The target is a KilA-N domain-containing protein from Comamonadaceae.

Target sequence: MRQDANGRYCLNDLHRAAMARGTATISQRPGTFMKRPETAALVAAIKKRCTGQCIDPVWTVKGGPQAEQGTFVSKTLVIAYAMWIDADFHLDVIEAFDSMQTASLGLWQQLQAAIAQEVESKVRASFGSHLMLERKKEKAPLLARIESLNAEIQPALPLH

Starting binder sequence: GRHLSRRERRKLREIERAQARLREDIEDALIDFIERYFAGREPVAVLLADVKRSGGEAPRRFFAEVARIL

Modelled complex:
Amino acid sequence: MRQDANGRYCLNDLHRAAMARGTATISQRPGTFMKRPETAALVAAIKKRCTGQCIDPVWTVKGGPQAEQGTFVSKTLVIAYAMWIDADFHLDVIEAFDSMQTASLGLWQQLQAAIAQEVESKVRASFGSHLMLERKKEKAPLLARIESLNAEIQPALPLH
Amino acid sequence: GRHLSRRERRKLREIERAQARLREDIEDALIDFIERYFAGREPVAVLLADVKRSGGEAPRRFFAEVARIL
């Protein structure tokens, strides 16, 4: 796909490739995509999430050299367009996302367990300390979790 | 909360930057997938395996960075 000076991608190149692949029709051209209410809502959402100086997610070139003409869009809109014109690609993106989310959930759970272990260690090391009282409110849910897990295994390991 | 210390605000900004890197890495992986998919020169199963691998590495790196920040 051609890119403009701001790194936006030409949807017309993608449509041409998809037609050559046999997975898009002439009724799925970029202009039709851009007229959809769903696309307008997505463009508005992209603009709303911008927290500083941002390029416009859409730029249309109608004049000048024909090789420079086209509808140029941000990465998010390229992905949305590809999903709209090709149902198999849409499913592949969902499958890839589900795979990444499953891996991320496991890592997130491990991080929460590591935080709980660190809180427990600091509470034990600080017995009798004034600082221990100020941190109890933050640590109590984690300590309750640890005690619950210990109770589940205590019949097999009588350590206490 | 509203009563974040200077250290906590610094950590939050570092986490926000890590989130931005994660989004960029995932988006870049999907653009590469789109270009190769519609070019029609490679088996889709190979391309899908590549995007799953590249996209799965980005979350792992993100959560490792958050653990280091905290």

All structures and binding effects described here are computed, and none has been measured.

If V44T, V51L and P59L are engineered into the starting binder, the target is predicted to find it a tighter partner. On the binder's second helix, Leu51 now brushes target Ala96 and Met100, and Leu59 reaches Ser104 as well as Met100. Thr44 stays peripheral. Replacing proline may steady the helix, though no mutation is tested alone. This design becomes the running best.

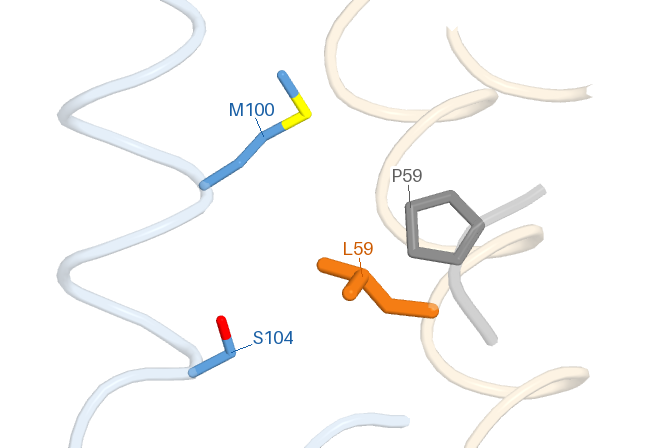
P59L beside target Met100 and Ser104, with the old side chain gray, the new one orange and target residues blue. Here and below, any dashes link polar atoms that lie close in one sampled model; the description keeps to bonds found in a majority of the models.

The modelled interface after F63W and V66F is plausibly less stable. Binder Phe63 rests against target Trp108, Leu111 and Ile153, whereas tryptophan settles on Leu107. Phe66 gains a firmer contact with target Leu111, but the binder shifts, suggesting too much combined bulk. Both mutations are dropped.

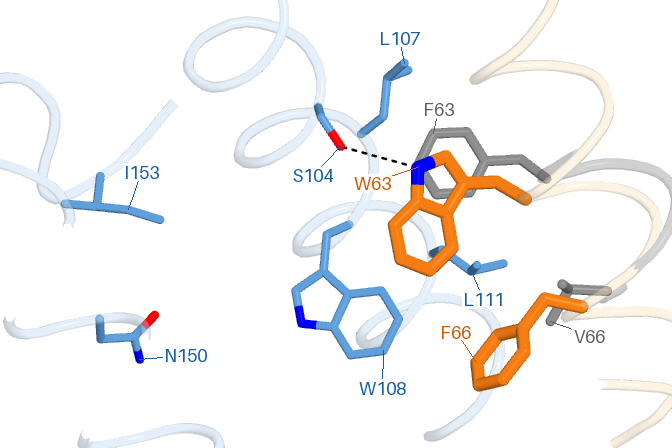
F63W and V66F with target Leu107, Trp108, Leu111 and Ile153.

E8R, E27L and F38V together make the binder bind worse in the prediction. On the first helix, Phe38 fills a largely hydrophobic pocket formed by target Leu14, Ala18, Ala82, Ile85 and Asp86. Valine keeps only Leu14 of these as the binder moves. Leu27 forfeits a hydrogen bond to target Thr76, and Arg8 loses the contact with target Lys122. The running best stands.

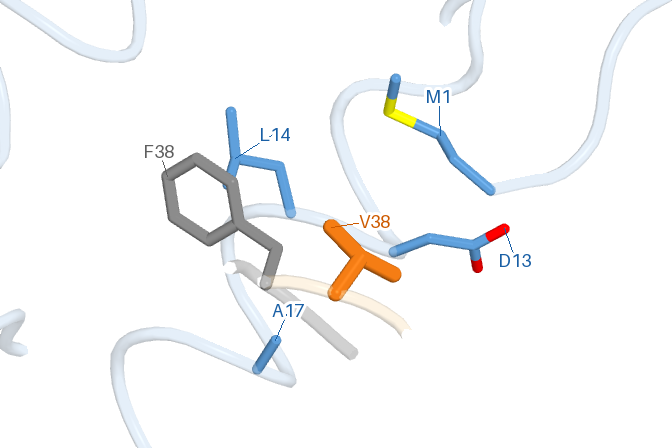
F38V near target Met1, Asp13, Leu14 and Ala17, with the old binder laid onto the new pose.

Against the target, the E27L and G56I form is predicted to perform better than the running best, and replaces it. Leu27 again lacks the hydrogen bond to target Thr76, so that bond appears dispensable. Ile56 puts a hydrophobic side chain on target Ala103, and binder Leu59 settles against Ser104. Better packing along the second helix may explain the gain.

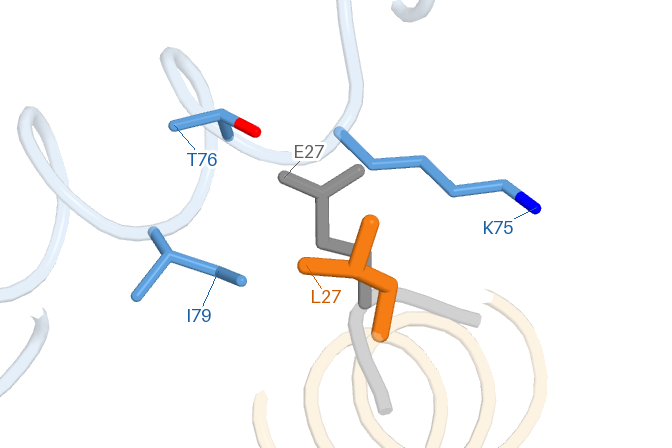
E27L beside target Lys75, Thr76 and Ile79.

With E16L, I31V and R60Q, the binder is expected to be a looser partner. Binder Ile31 touches target Tyr9, Lys75 and Val78, and the shorter valine no longer reaches Val78. Leu16 and Gln60 give up faint contacts with target Arg145 and Leu107, respectively. These small losses may add up, and none of the mutations is kept.

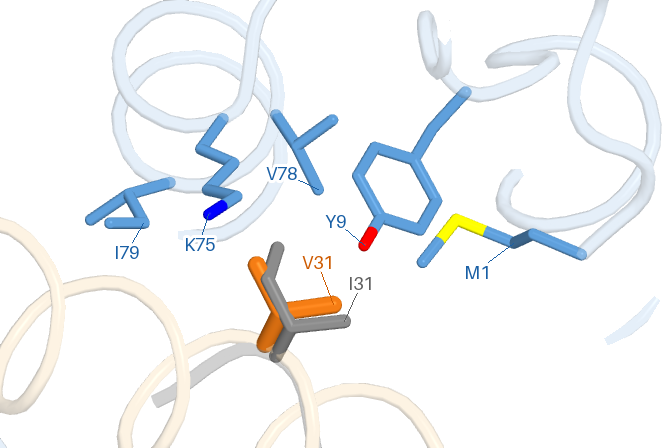
I31V among target Tyr9, Lys75, Val78 and Ile79.

After Q19N and I34Y, the computed interface is far less stable, with no reliable placement of the binder. In the running best, Ile34 is enclosed by target Leu14, Val78, Ile79, Ala82 and Phe89, while Gln19 lies on Leu149. Tyrosine is probably too large for that enclosure, although the shorter Asn19 may contribute. The design is set aside.

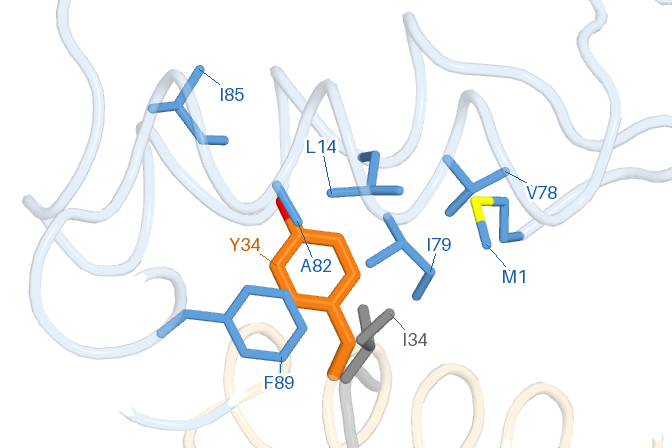
I34Y with target Leu14, Val78, Ile79, Ala82 and Phe89.

The combination E8D, L12E and E35L weakens predicted binding. Leu35 still touches target Met1 but cannot hydrogen-bond to its backbone as glutamate does. Glu12 gives up the hydrophobic contact with target Leu142. Asp8 withdraws from the like-charged target Glu138, but any relief seems insufficient, and the running best is unchanged.

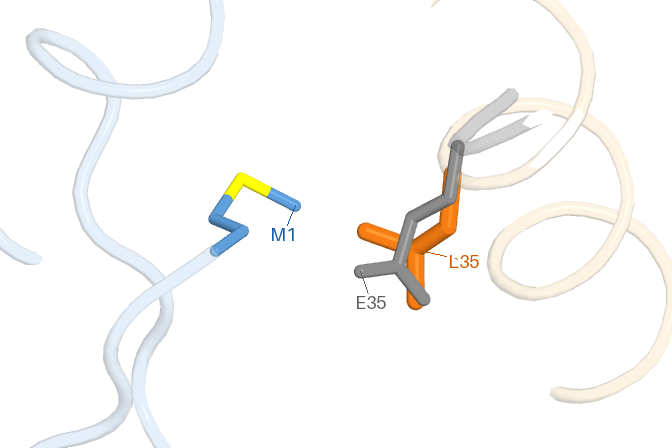
E35L beside target Met1.

The I15M, I26V and I31G form performs far worse than the running best in the model, and is discarded. Gly31 has no side chain to offer target Tyr9, Lys75 and Val78, and may also loosen the helix. Met15 leaves target Leu142, and Val26 only grazes Phe97. The salt bridge between binder Glu24 and target Lys75 goes too, suggesting that the disturbance spreads.

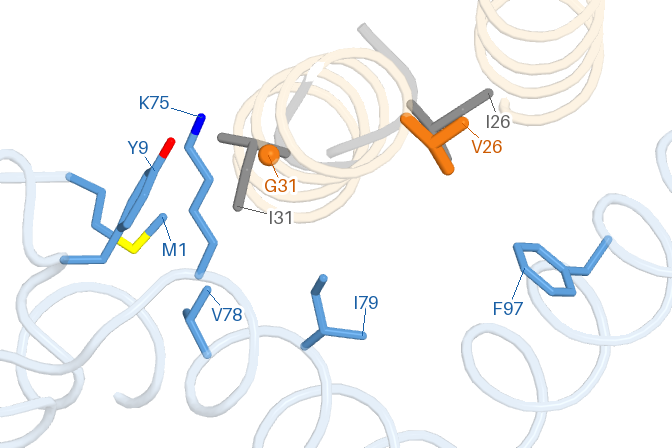
I31G and I26V with target Tyr9, Lys75, Val78 and Phe97.

If E8Y, I15M and F38S are introduced, the target is predicted to find a much looser partner. Small, polar Ser38 largely vacates the phenylalanine's pocket, and neighboring binder Tyr37 loses its packing on target Asp86 and Phe89. Neither Tyr8 nor Met15 holds a steady contact. The emptied pocket is a likely cause, and the design is not kept.

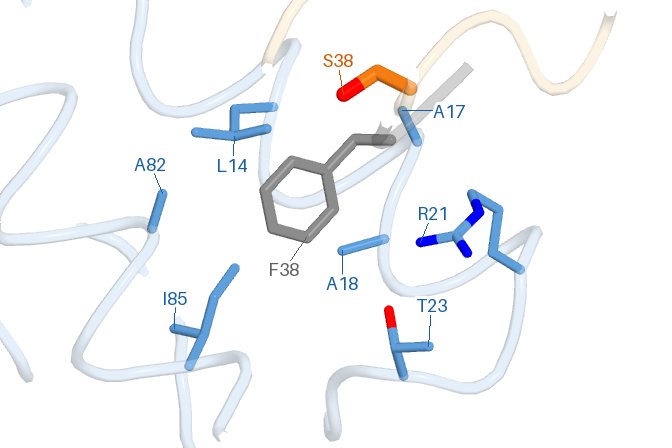
F38S near target Leu14, Ala17, Ala18, Arg21, Ala82 and Ile85.

The predicted interface after F38M, L51D and K52L is far less stable, and the binder has no dependable position. Methionine replaces the pocket's rigid ring with a flexible chain. Asp51 puts a charge where leucine skims target Ala96 and Met100, and Leu52 replaces a lysine lying along Ala96 and Ser99. With both helices altered, the cause is unresolved. The running best stays.

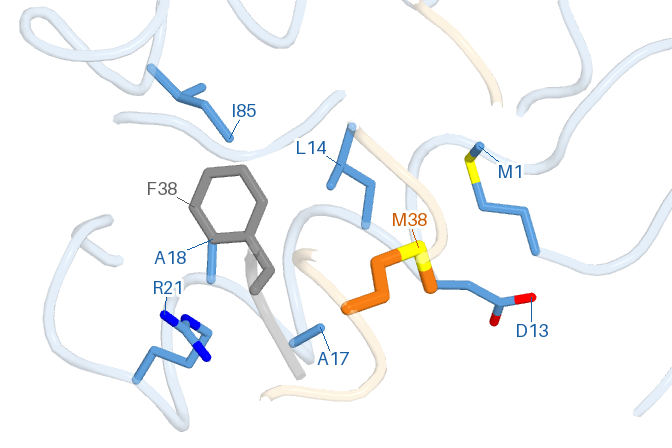
F38M with target Leu14, Ala17, Ala18, Arg21 and Ile85.

I26V, I31V and L70F make the binder bind worse by computation. Val26 loses target Phe97, and Val31 again falls short of Val78. At the binder's C-terminus, Phe70 keeps target Ile115 but loses Leu142, and the binding position shifts. Both isoleucines seem useful for their reach, and are retained along with Leu70.

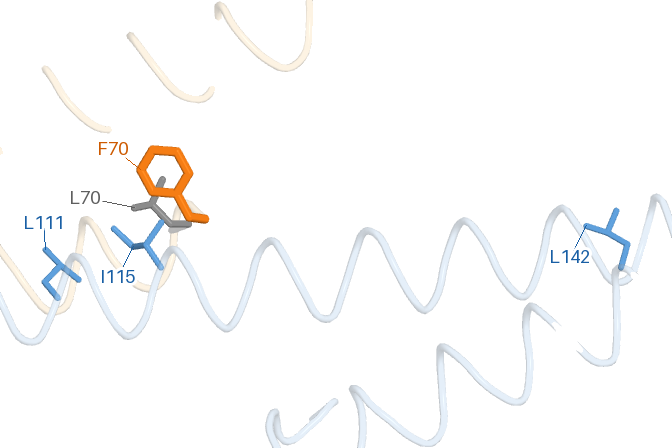
L70F beside target Leu111, Ile115 and Leu142.

The D28W, Y37E and G40Q form is predicted to fare far worse than the running best, with no trustworthy binding arrangement. Trp28 cannot reproduce the aspartate's salt bridge to target Lys75. Binder Tyr37 hydrogen-bonds to target Arg21 and Asp86 and leans on Phe89, so glutamate would remove a ring and bring negative charge near Asp86. Gln40 replaces a loop glycine that may aid the turn. All are dropped.

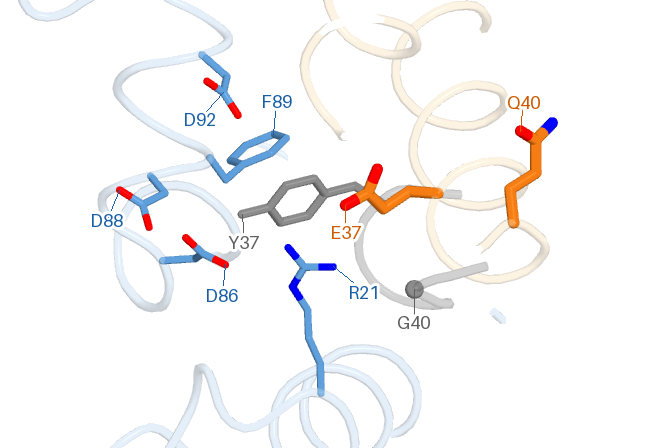
Y37E and G40Q near target Arg21, Asp86 and Phe89, with the variant laid onto the earlier design's pose.

Given I31P, F33Y and Y37Q, the binder is expected to be a far looser partner, and the model cannot place it with confidence. Pro31 probably distorts the first helix where it meets target Tyr9, Lys75 and Val78. Tyr33 adds a hydroxyl to a ring that sits against target Phe89, and Gln37 removes another ring from that surface. The running best carries on.

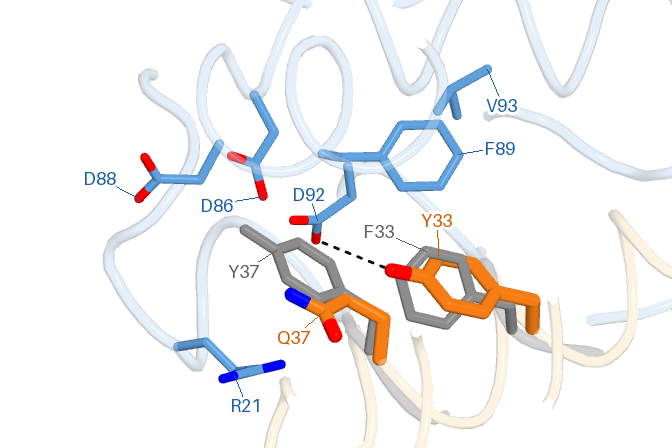
Y37Q and F33Y with target Arg21, Asp86, Phe89 and Val93.

The modelled interface after Y37D and F38L is much less stable. Asp37 gains a salt bridge to target Arg21, but sits near the like-charged Asp86 and loses Phe89. Leu38 reaches only target Leu14 and Ala17. The binder shifts, and its Ile34 loses target Leu14 and Val78. The salt bridge appears a poor exchange for the aromatic pair, which is retained.

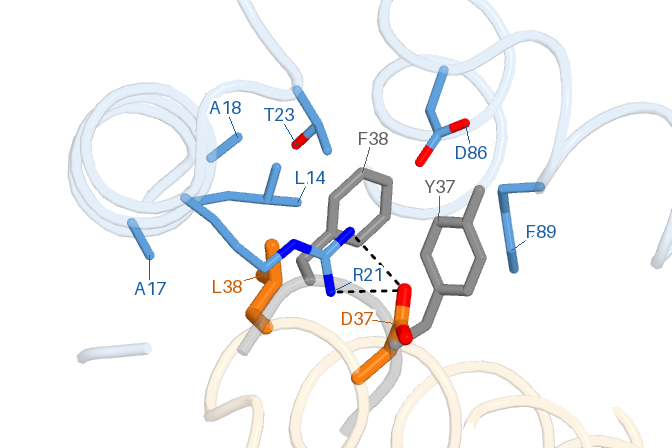
F38L and Y37D with target Leu14, Ala17, Arg21, Asp86 and Phe89.

G55L and L59V make the binder bind better in the prediction. Where Gly55 hardly meets target Met100, leucine covers Ala96, Phe97 and Met100. Val59, although smaller than leucine, nestles against target Met100, Ser104 and Leu107. Together they probably fit this mostly nonpolar face more closely, and removing a glycine may stiffen the helix. This is the new running best.

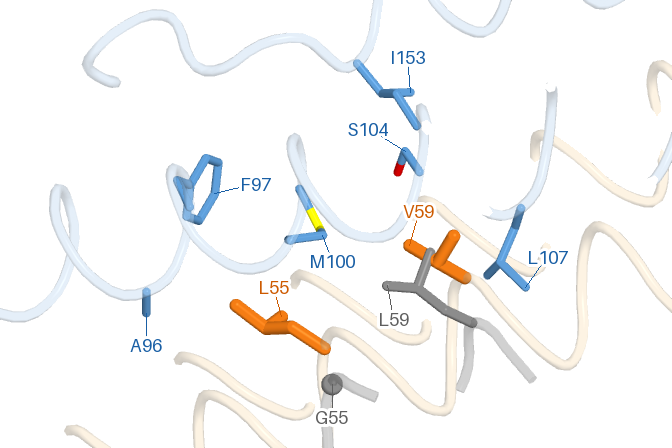
L59V and G55L against target Ala96, Phe97, Met100, Ser104 and Leu107.

The I15V, E35D and L48Y form is computed to perform worse than the running best. Tyr48 adds a hydrogen bond to the backbone of target Ala96, but binder Lys52 loses its salt bridge to Glu95, perhaps through crowding. Val15 lets go of target Leu142 and Ile146, and Asp35 no longer bonds to the Met1 backbone. The mutations are not carried forward.

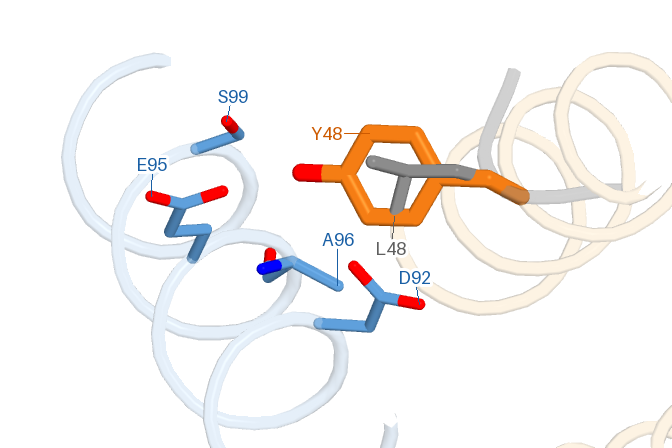
L48Y beside target Asp92, Glu95, Ala96 and Ser99.

If R7E, I34V and L51A are built in, the target is predicted to find the binder a tighter partner. Glu7 loses a salt bridge to target Glu138, Ala51 loses Ala96, and Val34 gives up Val78 while keeping Leu14, Ile79, Ala82 and Phe89. Binder Ile31 gains target Ile79 and binder Ile56 gains Ser99, but the contacts do not clearly explain the improvement. The design becomes the running best.

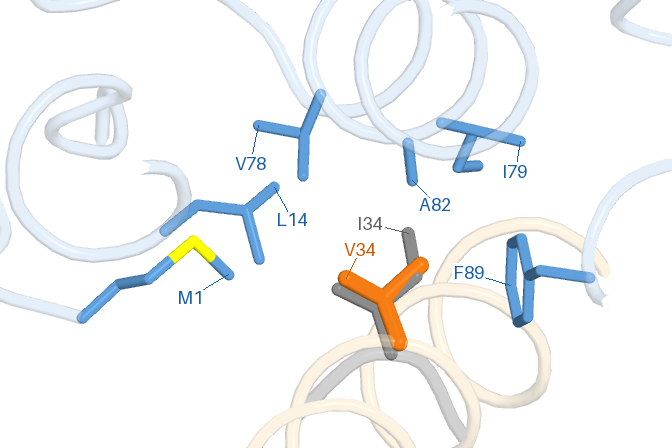
I34V among target Leu14, Val78, Ile79, Ala82 and Phe89.

After F33H, Y37K and F38W, the predicted interface is plausibly less stable. His33 hydrogen-bonds to target Asp92, Lys37 forms salt bridges with Asp88 and Asp92, and Trp38 bonds to Asp86 from within the pocket. However, the hold on target Arg21 and Val93 goes, and binder Val34 loses Ile79 and Ala82. The new polar contacts apparently do not repay the lost fit, so the running best remains.

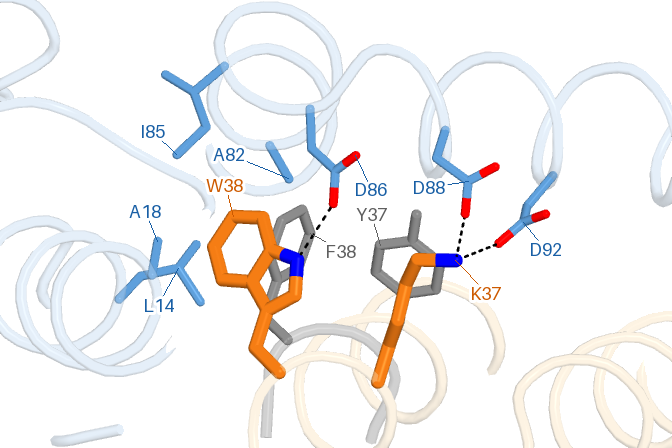
F38W and Y37K with target Leu14, Ala82, Ile85, Asp86, Asp88 and Asp92.

F38L and L55Q make predicted binding far worse, leaving no credible placement for the binder. Leu38 removes the ring from the pocket by target Leu14 and Ile85, while Gln55 puts a polar amide where leucine covers Ala96 and Met100. Each helix probably loses an anchor, and neither mutation is kept.

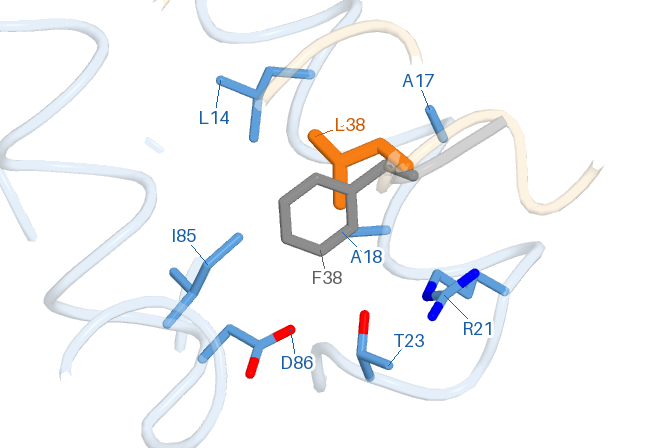
F38L near target Leu14, Ala17, Ala18, Ile85 and Asp86.

The best design overall carries R7E, E27L, I34V, V44T, V51A, G55L, G56I and P59V. It is predicted to bind far better than the starting binder, with a confidently modelled interface.

Final binder sequence: GRHLSREERRKLREIERAQARLREDILDALIDFVERYFAGREPTAVLLADAKRSLIEAVRRFFAEVARIL

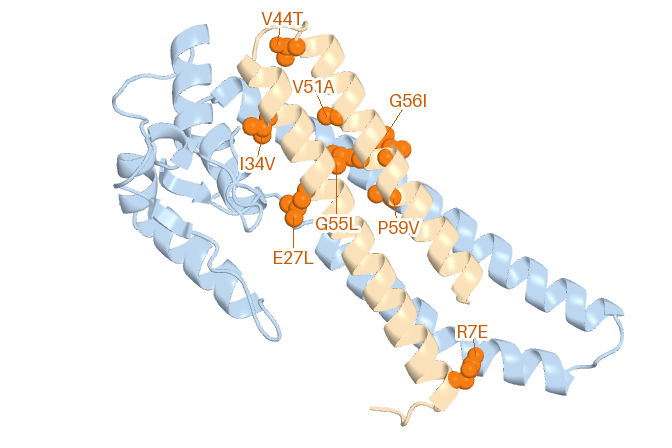
The final complex, with the target pale blue, the binder pale orange and side chains that differ from the start as orange spheres.

The predictions favor a hydrophobic core on the binder's first helix, though every mutation was tested in combination, so individual roles are inferred. Phe38 fills the pocket around target Leu14, Ala18, Ala82 and Ile85, and every design replacing it fares worse. The same holds for Tyr37, spanning target Arg21, Asp86 and Phe89, and for Ile31, against Tyr9, Lys75, Val78 and Ile79. Position 34 suits a compact branched residue, valine or isoleucine, with Phe33 alongside on target Phe89.

On the second helix, the predictions favor aliphatic residues at 55, 56 and 59 over the target face from Ala96 to Leu107, followed by Phe63 against Trp108 and Leu111. Binder Leu12, Ile15, Ile26 and Leu70 extend the hydrophobic cover. The polar contacts worth preserving join binder Glu24 and Asp28 to target Lys75, binder Glu35 to the Met1 backbone, and binder Lys52 to Glu95.

The predictions argue against glycine or proline at 31, a large ring at 34, added bulk at both 63 and 66, and trading close hydrophobic or aromatic packing for extra hydrogen bonds and salt bridges.